The target was the UPF0102 protein H0T43_08955 from Actinomycetota, or possibly one domain of it: MSTDLRRHLGRTGERIALEHLERLGYRLVARNHRTRYGELDLIVHDDKTLVFVEVKARHASARAGSPLDAVSPPKQRQVRRMAAAWLCEAVARPRAAELRFDVVGVTVDAHGRLVRLEHLEAAF

The starting design was a minibinder of 67 residues: MARRSVARFDFDPDGNIIAIRAPRMTPRIRRRIRRALRSHGYRPLRSRDGYERFENPDGRRVKLPRR

Folding the sequences together gives this model.
């Protein structure tokens, strides 16, 4: 799969993940936020929790396996560093009592239609 | 690790929810699943077995174990 198709899949997955989170009552704080450690996919919040969300998108035709297979310890550390960087940089940070790191897995068909969504709250 | 406490939603080509799995159904996870169902037009059905059951306007049904 070409790099352009992979980027399109990623953007589609992030859009679907955000729509899911909004339907659950979360509000978007930021998307695709760059830090010196990499890019945070989605930051959302509700009245109690600020949530950093890693989005994993795949085609239904891909090999067996779950988009929610374990996030590697190096990736977990990277995401935590990115979250810390965002917290230090944020000008108008939402007031929230808790931080949480979620994973949303999005599986789409060849036409980009949603086939499966998996949401792991507090993944790490 | 709470990685196995996932809510999974399967969809038909028209975007309707056709299946839900949540192996570790906490009250918080259940509440969020109900919210997602409501946002997709599902309404609860009366049930006396071990399941909560829901139906959308097209007659599609899904269920959640009560525990």
């Amino acid at each position: 799969m070409s790099t352009d198709l992979r980027r399109h899949l990623g953007r589609t997955g992030e859009r679907i993940a955000l729509e899911h989170l909004e339907r659950l009552g979360y509000r978007l704080v930021a998307r695709n936020h760059r830090t010196r450690y990499g890019e945070l996919d989605l930051i959302v919040h509700d009245d109690k929790t600020l949530v950093f969300v890693e989005v994993k998108a795949r085609h239904a035709s891909a090999r067996a396996g779950s988009p929610l297979d374990a996030v590697s310890p190096p990736k977990q550390r990277q995401v935590r560093r990115m979250a810390a960087a965002w917290l230090c940089e944020a000008v108008a940070r939402p007031r929230a009592a808790e931080l949480r790191f979620d994973v949303v897995g999005v599986t789409v068909d060849a036409h980009g239609r949603l086939v499966r969504l998996e949401h792991l709250e507090a993944a790490f | 690790m709470a990685r196995r406490s996932v809510a999974r939603f399967d969809f038909d080509p028209d975007g309707n929810i056709i299946a839900i799995r949540a192996p570790r159904m906490t009250p918080r996870i259940r509440r969020r699943i109900r919210r997602a169902l409501r946002s997709h037009g599902y309404r609860p059905l009366r049930s006396r077995d071990g399941y909560e059951r829901f139906e959308n306007p097209d007659g599609r049904r899904v269920k959640l174990p009560r525990r």

Let's get our bearings on the site. The binder's first strand ran alongside a target strand, with binder A7, F9 and F11 making backbone hydrogen bonds to target H119, L117 and V115. The binder's first helix lay across a neighboring patch, reaching from the target's acidic D46 and E121, past its Y26, to its helical residues L24 and R23.

Every structure here came from a model, and every effect on binding was predicted from those structures, not measured. A script made each variant from the best design so far, which I'll call the incumbent. Substitutions always refer to the binder.

## A7K and D10R

The first variant combined A7K with D10R, and predicted binding was weaker. Binder A7 had paired with the backbone of target H119, while binder D10 had formed a salt bridge with target R116. The variant could not be placed reliably, so its contacts are unknown. Putting arginine opposite arginine is a plausible problem, but we can't separate it from the added lysine.

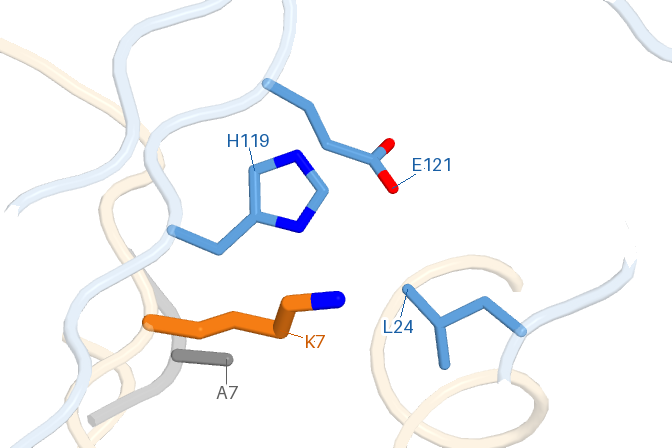
A7K, with the variant laid onto the earlier pose, showing the old side chain in gray, the new one in orange and target L24, H119 and E121 in blue. Each close-up shows one of several predicted models, with close polar atoms joined by dashes; a bond that most other predictions lack is treated as absent in the text.

## H40Y

With H40Y, in the first helix, predicted affinity increased greatly. Both histidine and tyrosine rested against target R23. Nearby, binder S39 gained a hydrogen bond to that arginine, although binder V6 and F11 lost touch with target L68 and R116, respectively. The larger aromatic ring may offer the arginine a better surface and help position it for the serine. This variant became the incumbent.

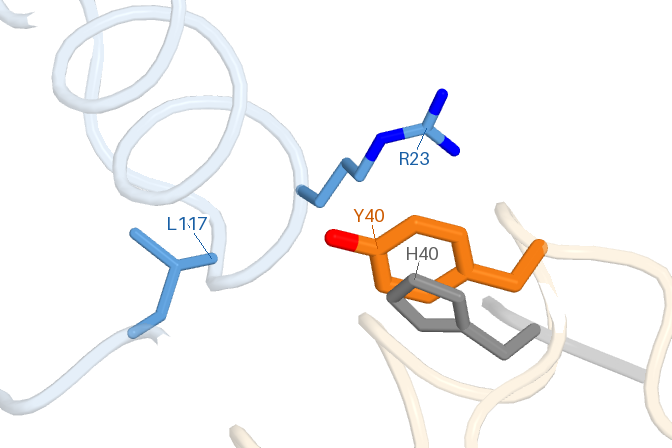
H40Y beside target R23 and L117.

## R8I and R32E

Together, R8I and R32E were predicted to impair binding severely. The isoleucine kept contact with target R116 and E118 while removing a positive charge near the former. Binder R32 had made a salt bridge to target D46 and a hydrogen bond to the backbone of target L24. Glutamate lost both and, despite hydrogen bonding to target Y26, sat near the like charge of target E121. Charge reversal beside an acidic patch seems the likelier cause, though neither substitution was tested alone.

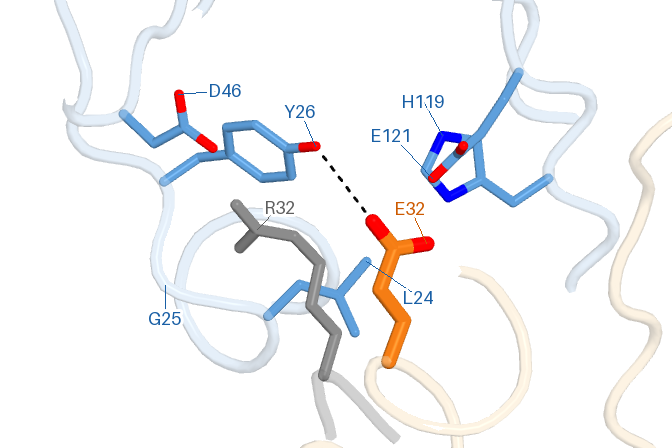
R32E among target L24, Y26, D46 and E121.

## R35Y

R35Y made the modelled interaction much weaker. Tyrosine lay against target R23, L24 and G25 just as arginine had, and the only loss was a hydrogen bond from binder S39 to target R23. That hardly explains so large an effect. Perhaps a flexible, positive side chain suits the end of this target helix, where backbone carbonyls tend to be exposed.

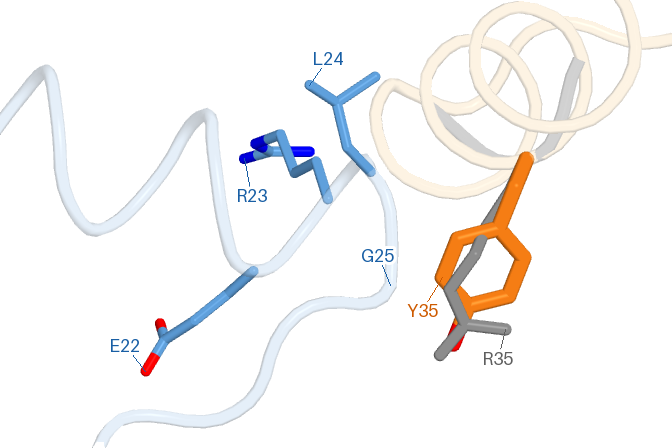
R35Y next to target E22, R23, L24 and G25.

## R4K and D10F

Next came R4K with D10F, and predicted affinity decreased sharply. Binder R4 had brushed the target stretch from L120 to A123, whereas lysine found no lasting partner. At binder position 10, the salt bridge to target R116 gave way to a phenylalanine against target E118, a poor chemical match for a nonpolar ring. The whole binder also sat differently, which makes the loss hard to assign to either substitution.

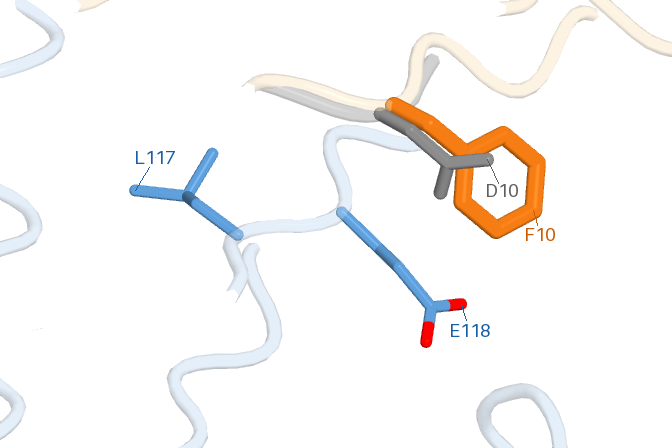
D10F near target L117 and E118, with the old binder laid onto the new pose.

## A2F

A2F, in the binder's N-terminal loop, was computed to be unfavorable. Neither alanine nor phenylalanine touched the target consistently, so the contacts offer no explanation. The incumbent still carried only H40Y.

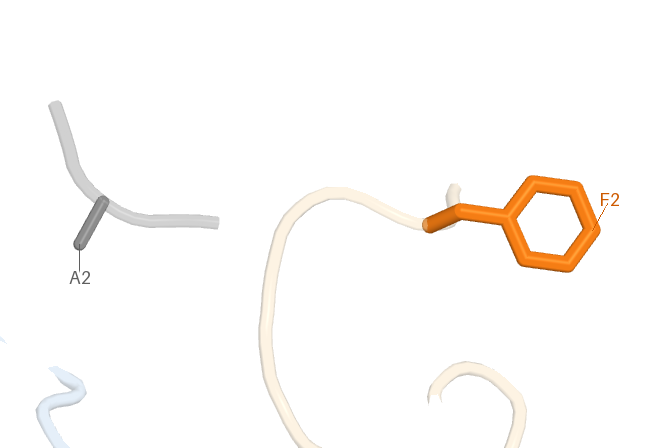
A2F, with the old binder laid onto the new pose and no target residue near enough to draw.

## S5A and R35V

Predicted binding was far weaker with S5A and R35V. Binder S5 had made a backbone hydrogen bond to target E121, but alanine only grazed target H119 and L120. Valine kept target L24 while losing the target's R23 and G25, and binder A36 and S39 lost backbone hydrogen bonds with target R23. A short, branched residue may have unsettled the helix, but the strand lost contact too, and either could matter.

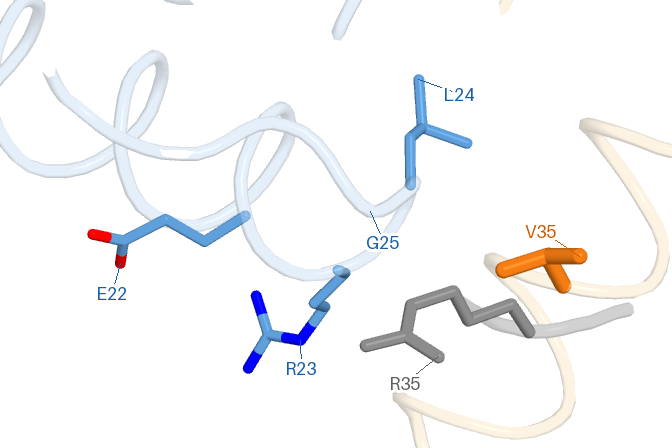
R35V facing target E22, R23, L24 and G25.

## F11M and R32W

The pair F11M and R32W was computed to be highly unfavorable. Methionine preserved the backbone bond to target V115 and the contact with target L114, but lacked phenylalanine's packing against that valine. Tryptophan settled against target H119, giving up the arginine's contacts with target L24, Y26 and D46. The variant thus sacrificed both hydrophobic packing and a salt bridge, and their shares of the cost are unknown.

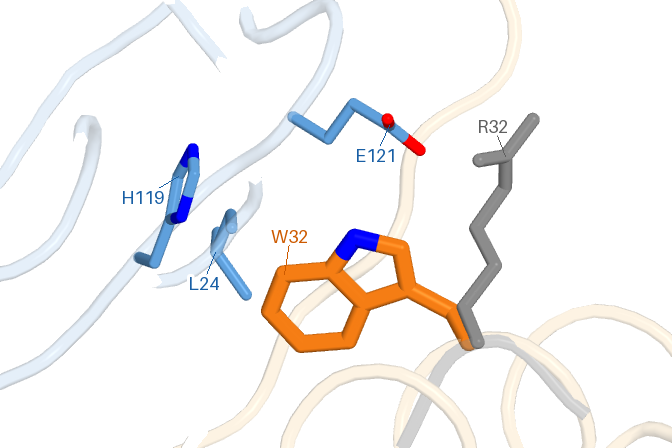
R32W with target L24, H119 and E121, the old binder laid onto the new pose.

## A2F and R21S

A2F returned, now with R21S, and the modelled interaction got stronger. This time binder F2 nestled against target T49, E98 and R100, whose side-chain carbons can support an aromatic ring. Binder position 21, on the second strand, had no persistent target contact as either arginine or serine.

Since A2F alone had been unfavorable, R21S made the difference in this background, presumably indirectly. The contacts don't say how. Both substitutions joined H40Y in the incumbent.

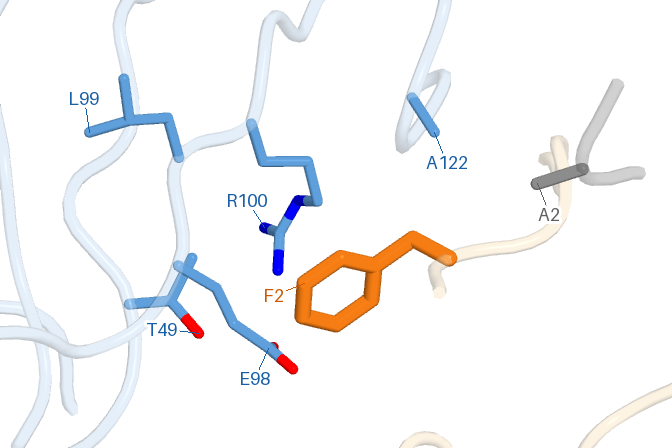
A2F near target T49, E98 and R100, with the old binder laid onto the new pose.

## V6L and R8T

V6L and R8T, both on the first strand, were predicted to improve binding. Valine had touched target L68 and L120, while leucine touched target E118 and L120. Threonine retained the arginine's contacts with target R116 and E118 without bringing a positive charge close to the former. Reduced repulsion, threonine's liking for strands and leucine's longer reach could each have contributed. The two were carried forward together.

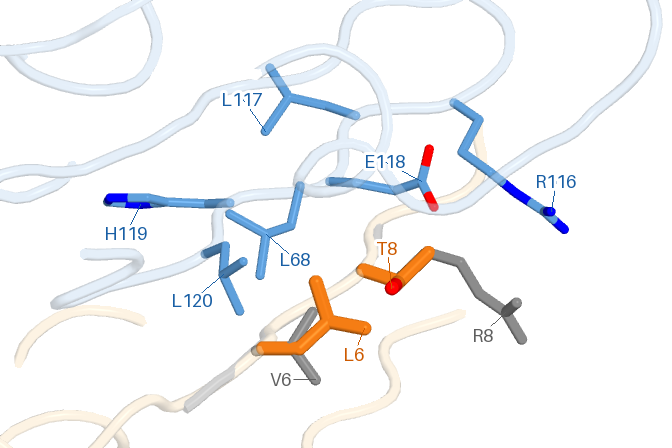
V6L and R8T opposite target L68, R116, E118 and L120.

## R60K

R60K left predicted affinity essentially unchanged. This position on the binder's fourth strand did not engage the target with either residue, and the swap preserved its charge. The incumbent stayed.

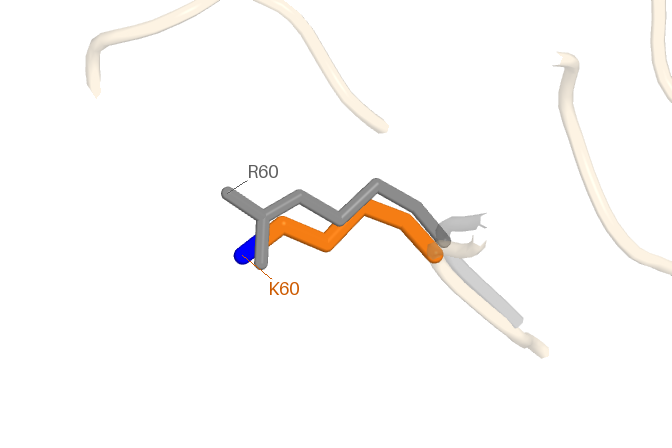
R60K, with no target residue close enough to draw.

## A7V and R32A

With A7V and R32A, predicted affinity decreased. Valine maintained the backbone pairing with target H119. Alanine at binder position 32, however, merely skimmed target L24, losing the hydrogen bond to it, the packing against target Y26 and the salt bridge to target D46. Those losses point toward the missing arginine, although this pair alone could not establish that.

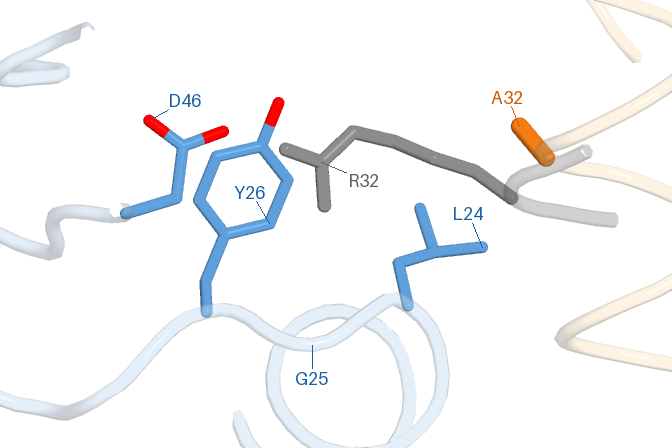
R32A beside target L24, G25, Y26 and D46.

## A7I and A36R

The modelled interaction got far weaker when A7I accompanied A36R. Isoleucine kept the backbone bond to target H119. Binder A36 had fitted against target R23 and bonded to its backbone. Arginine instead reached target H20, hydrogen bonding there while placing its charge near target R23. Binder R32 also lost its hold on target Y26 and D46. Repulsion and crowding along the helix are a reasonable reading, though isoleucine's bulk may have contributed.

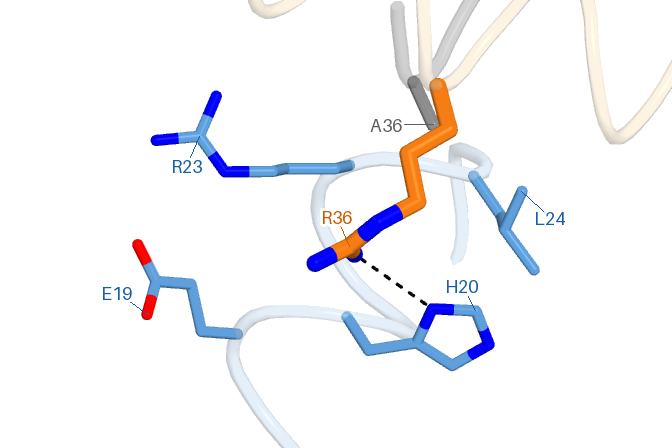
A36R among target E19, H20, R23 and L24.

## F9Y and R32L

F9Y with R32L was predicted to impair binding. Tyrosine reproduced phenylalanine's contacts with target H20 and L117, including the backbone bond. Leucine still leaned on target L24, but lost the hydrogen bond there and the contacts with target Y26 and D46. A nonpolar chain apparently does only part of the arginine's job, though a cost from tyrosine's hydroxyl can't be excluded.

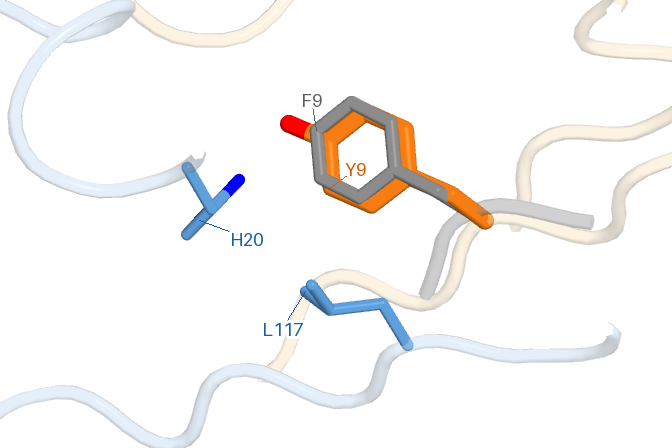
F9Y with target H20 and L117.

## R4I

R4I alone made predicted binding much weaker. In this incumbent, binder R4 lay along target L120 and hydrogen bonded to the backbone of target A123. Isoleucine, whose side chain cannot donate a hydrogen bond, made only glancing contact with target L120 and E121. Binder F2 also came away from target E98 and R100, suggesting that the arginine helped tether the N-terminal loop.

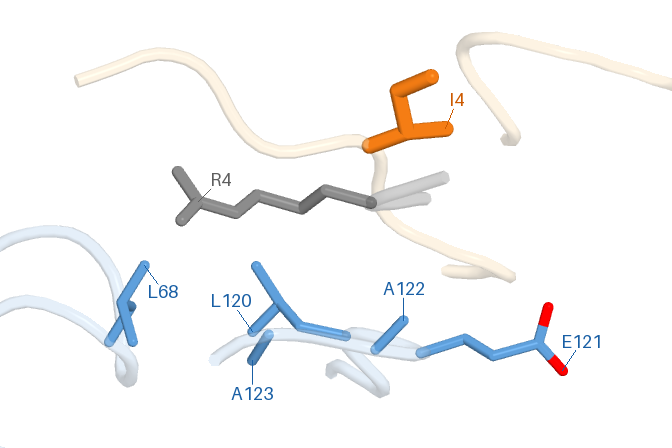
R4I near target L120, E121, A122 and A123.

## A7V

On its own, A7V was computed to be about neutral. The bond to target H119 persisted, as one might expect of a backbone interaction. Recall that A7V with R32A had been unfavorable against this same incumbent, so we can now attribute that result mainly to R32A. The valine was not kept.

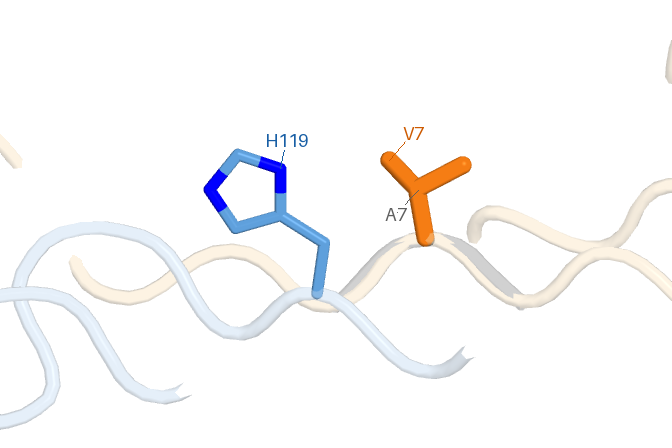
A7V opposite target H119.

## A36V

Predicted binding held about level with A36V. Alanine's packing and backbone bond with target R23 were replaced by contact with target L24, and binder R35 gained hydrogen bonds to the backbones of both. Meanwhile, binder F9 lost packing against target H20 and L117, as did binder R32 against target Y26. Gains and losses may have cancelled, and the incumbent kept its alanine.

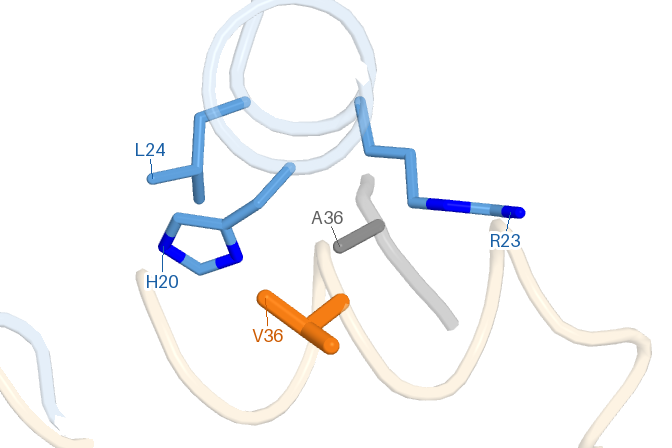
A36V beside target H20, R23 and L24.

## A36V and K63R

Combining A36V with K63R made no appreciable difference to the modelled interaction. Valine again traded target R23 for target L24, with the same surrounding shifts. Binder position 63, on the fourth strand, had no regular target partner as lysine or arginine. Neither substitution was retained.

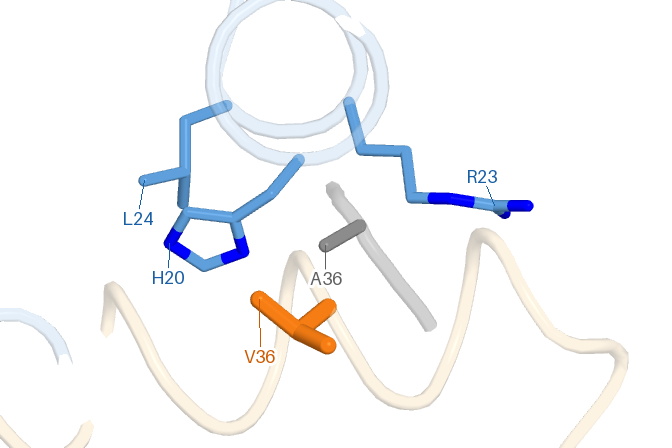
A36V in the double variant, with target H20, R23 and L24.

## F2S and R3K

With F2S and R3K, predicted affinity stayed much the same. Serine only brushed target E98, R100 and A122, giving up the ring's closer packing, while lysine skimmed target E121 and A122 as arginine had. Binder R32 added packing against target D46. Unless something compensated, the phenylalanine contributed less than its contacts suggested. The incumbent was unchanged.

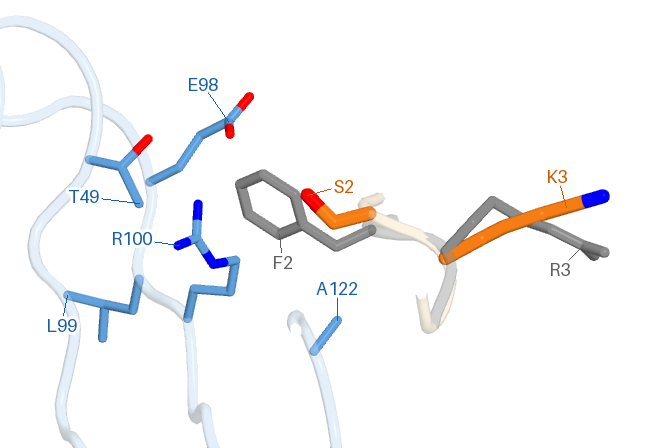
F2S and R3K near target T49, E98, R100 and A122.

## The resulting design

The best design overall carried A2F, V6L, R8T, R21S and H40Y: MFRRSLATFDFDPDGNIIAISAPRMTPRIRRRIRRALRSYGYRPLRSRDGYERFENPDGRRVKLPRR

Its predicted binding was far stronger than that of the starting design, and its interface was modelled with confidence.

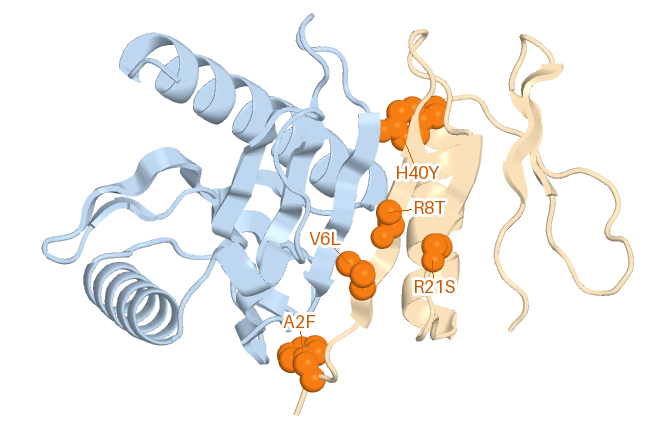
The whole final complex, with the target pale blue, the binder pale orange and the side chains that differ from the start as orange spheres.

So what did this target want? The predictions favored a binder strand pairing its backbone with the target's through positions 5, 7, 9 and 11. Alanine or valine served at binder position 7, and phenylalanines at 9 and 11 supplied packing. Leucine at 6 and uncharged threonine at 8 were favored as a pair, with binder D10 countering target R116. Both variants that replaced this aspartate fared worse, though each carried another substitution.

Along the binder helix, the predictions favored tyrosine at 40 against target R23, the clearest gain from a single substitution. They also favored arginine at 32 reaching target D46, arginine at 35 beside target L24 and G25, and a small residue at 36. In the binder's N-terminal loop, arginine at 4 appeared to matter more than the ring at 2, which was favorable only alongside serine at 21.

The predictions argued against exchanging binder R4, R32 or R35 for nonpolar or aromatic side chains. More tentatively, because the evidence came from paired substitutions, they also argued against putting an acid near target E121 or a positive charge against target R23 or R116.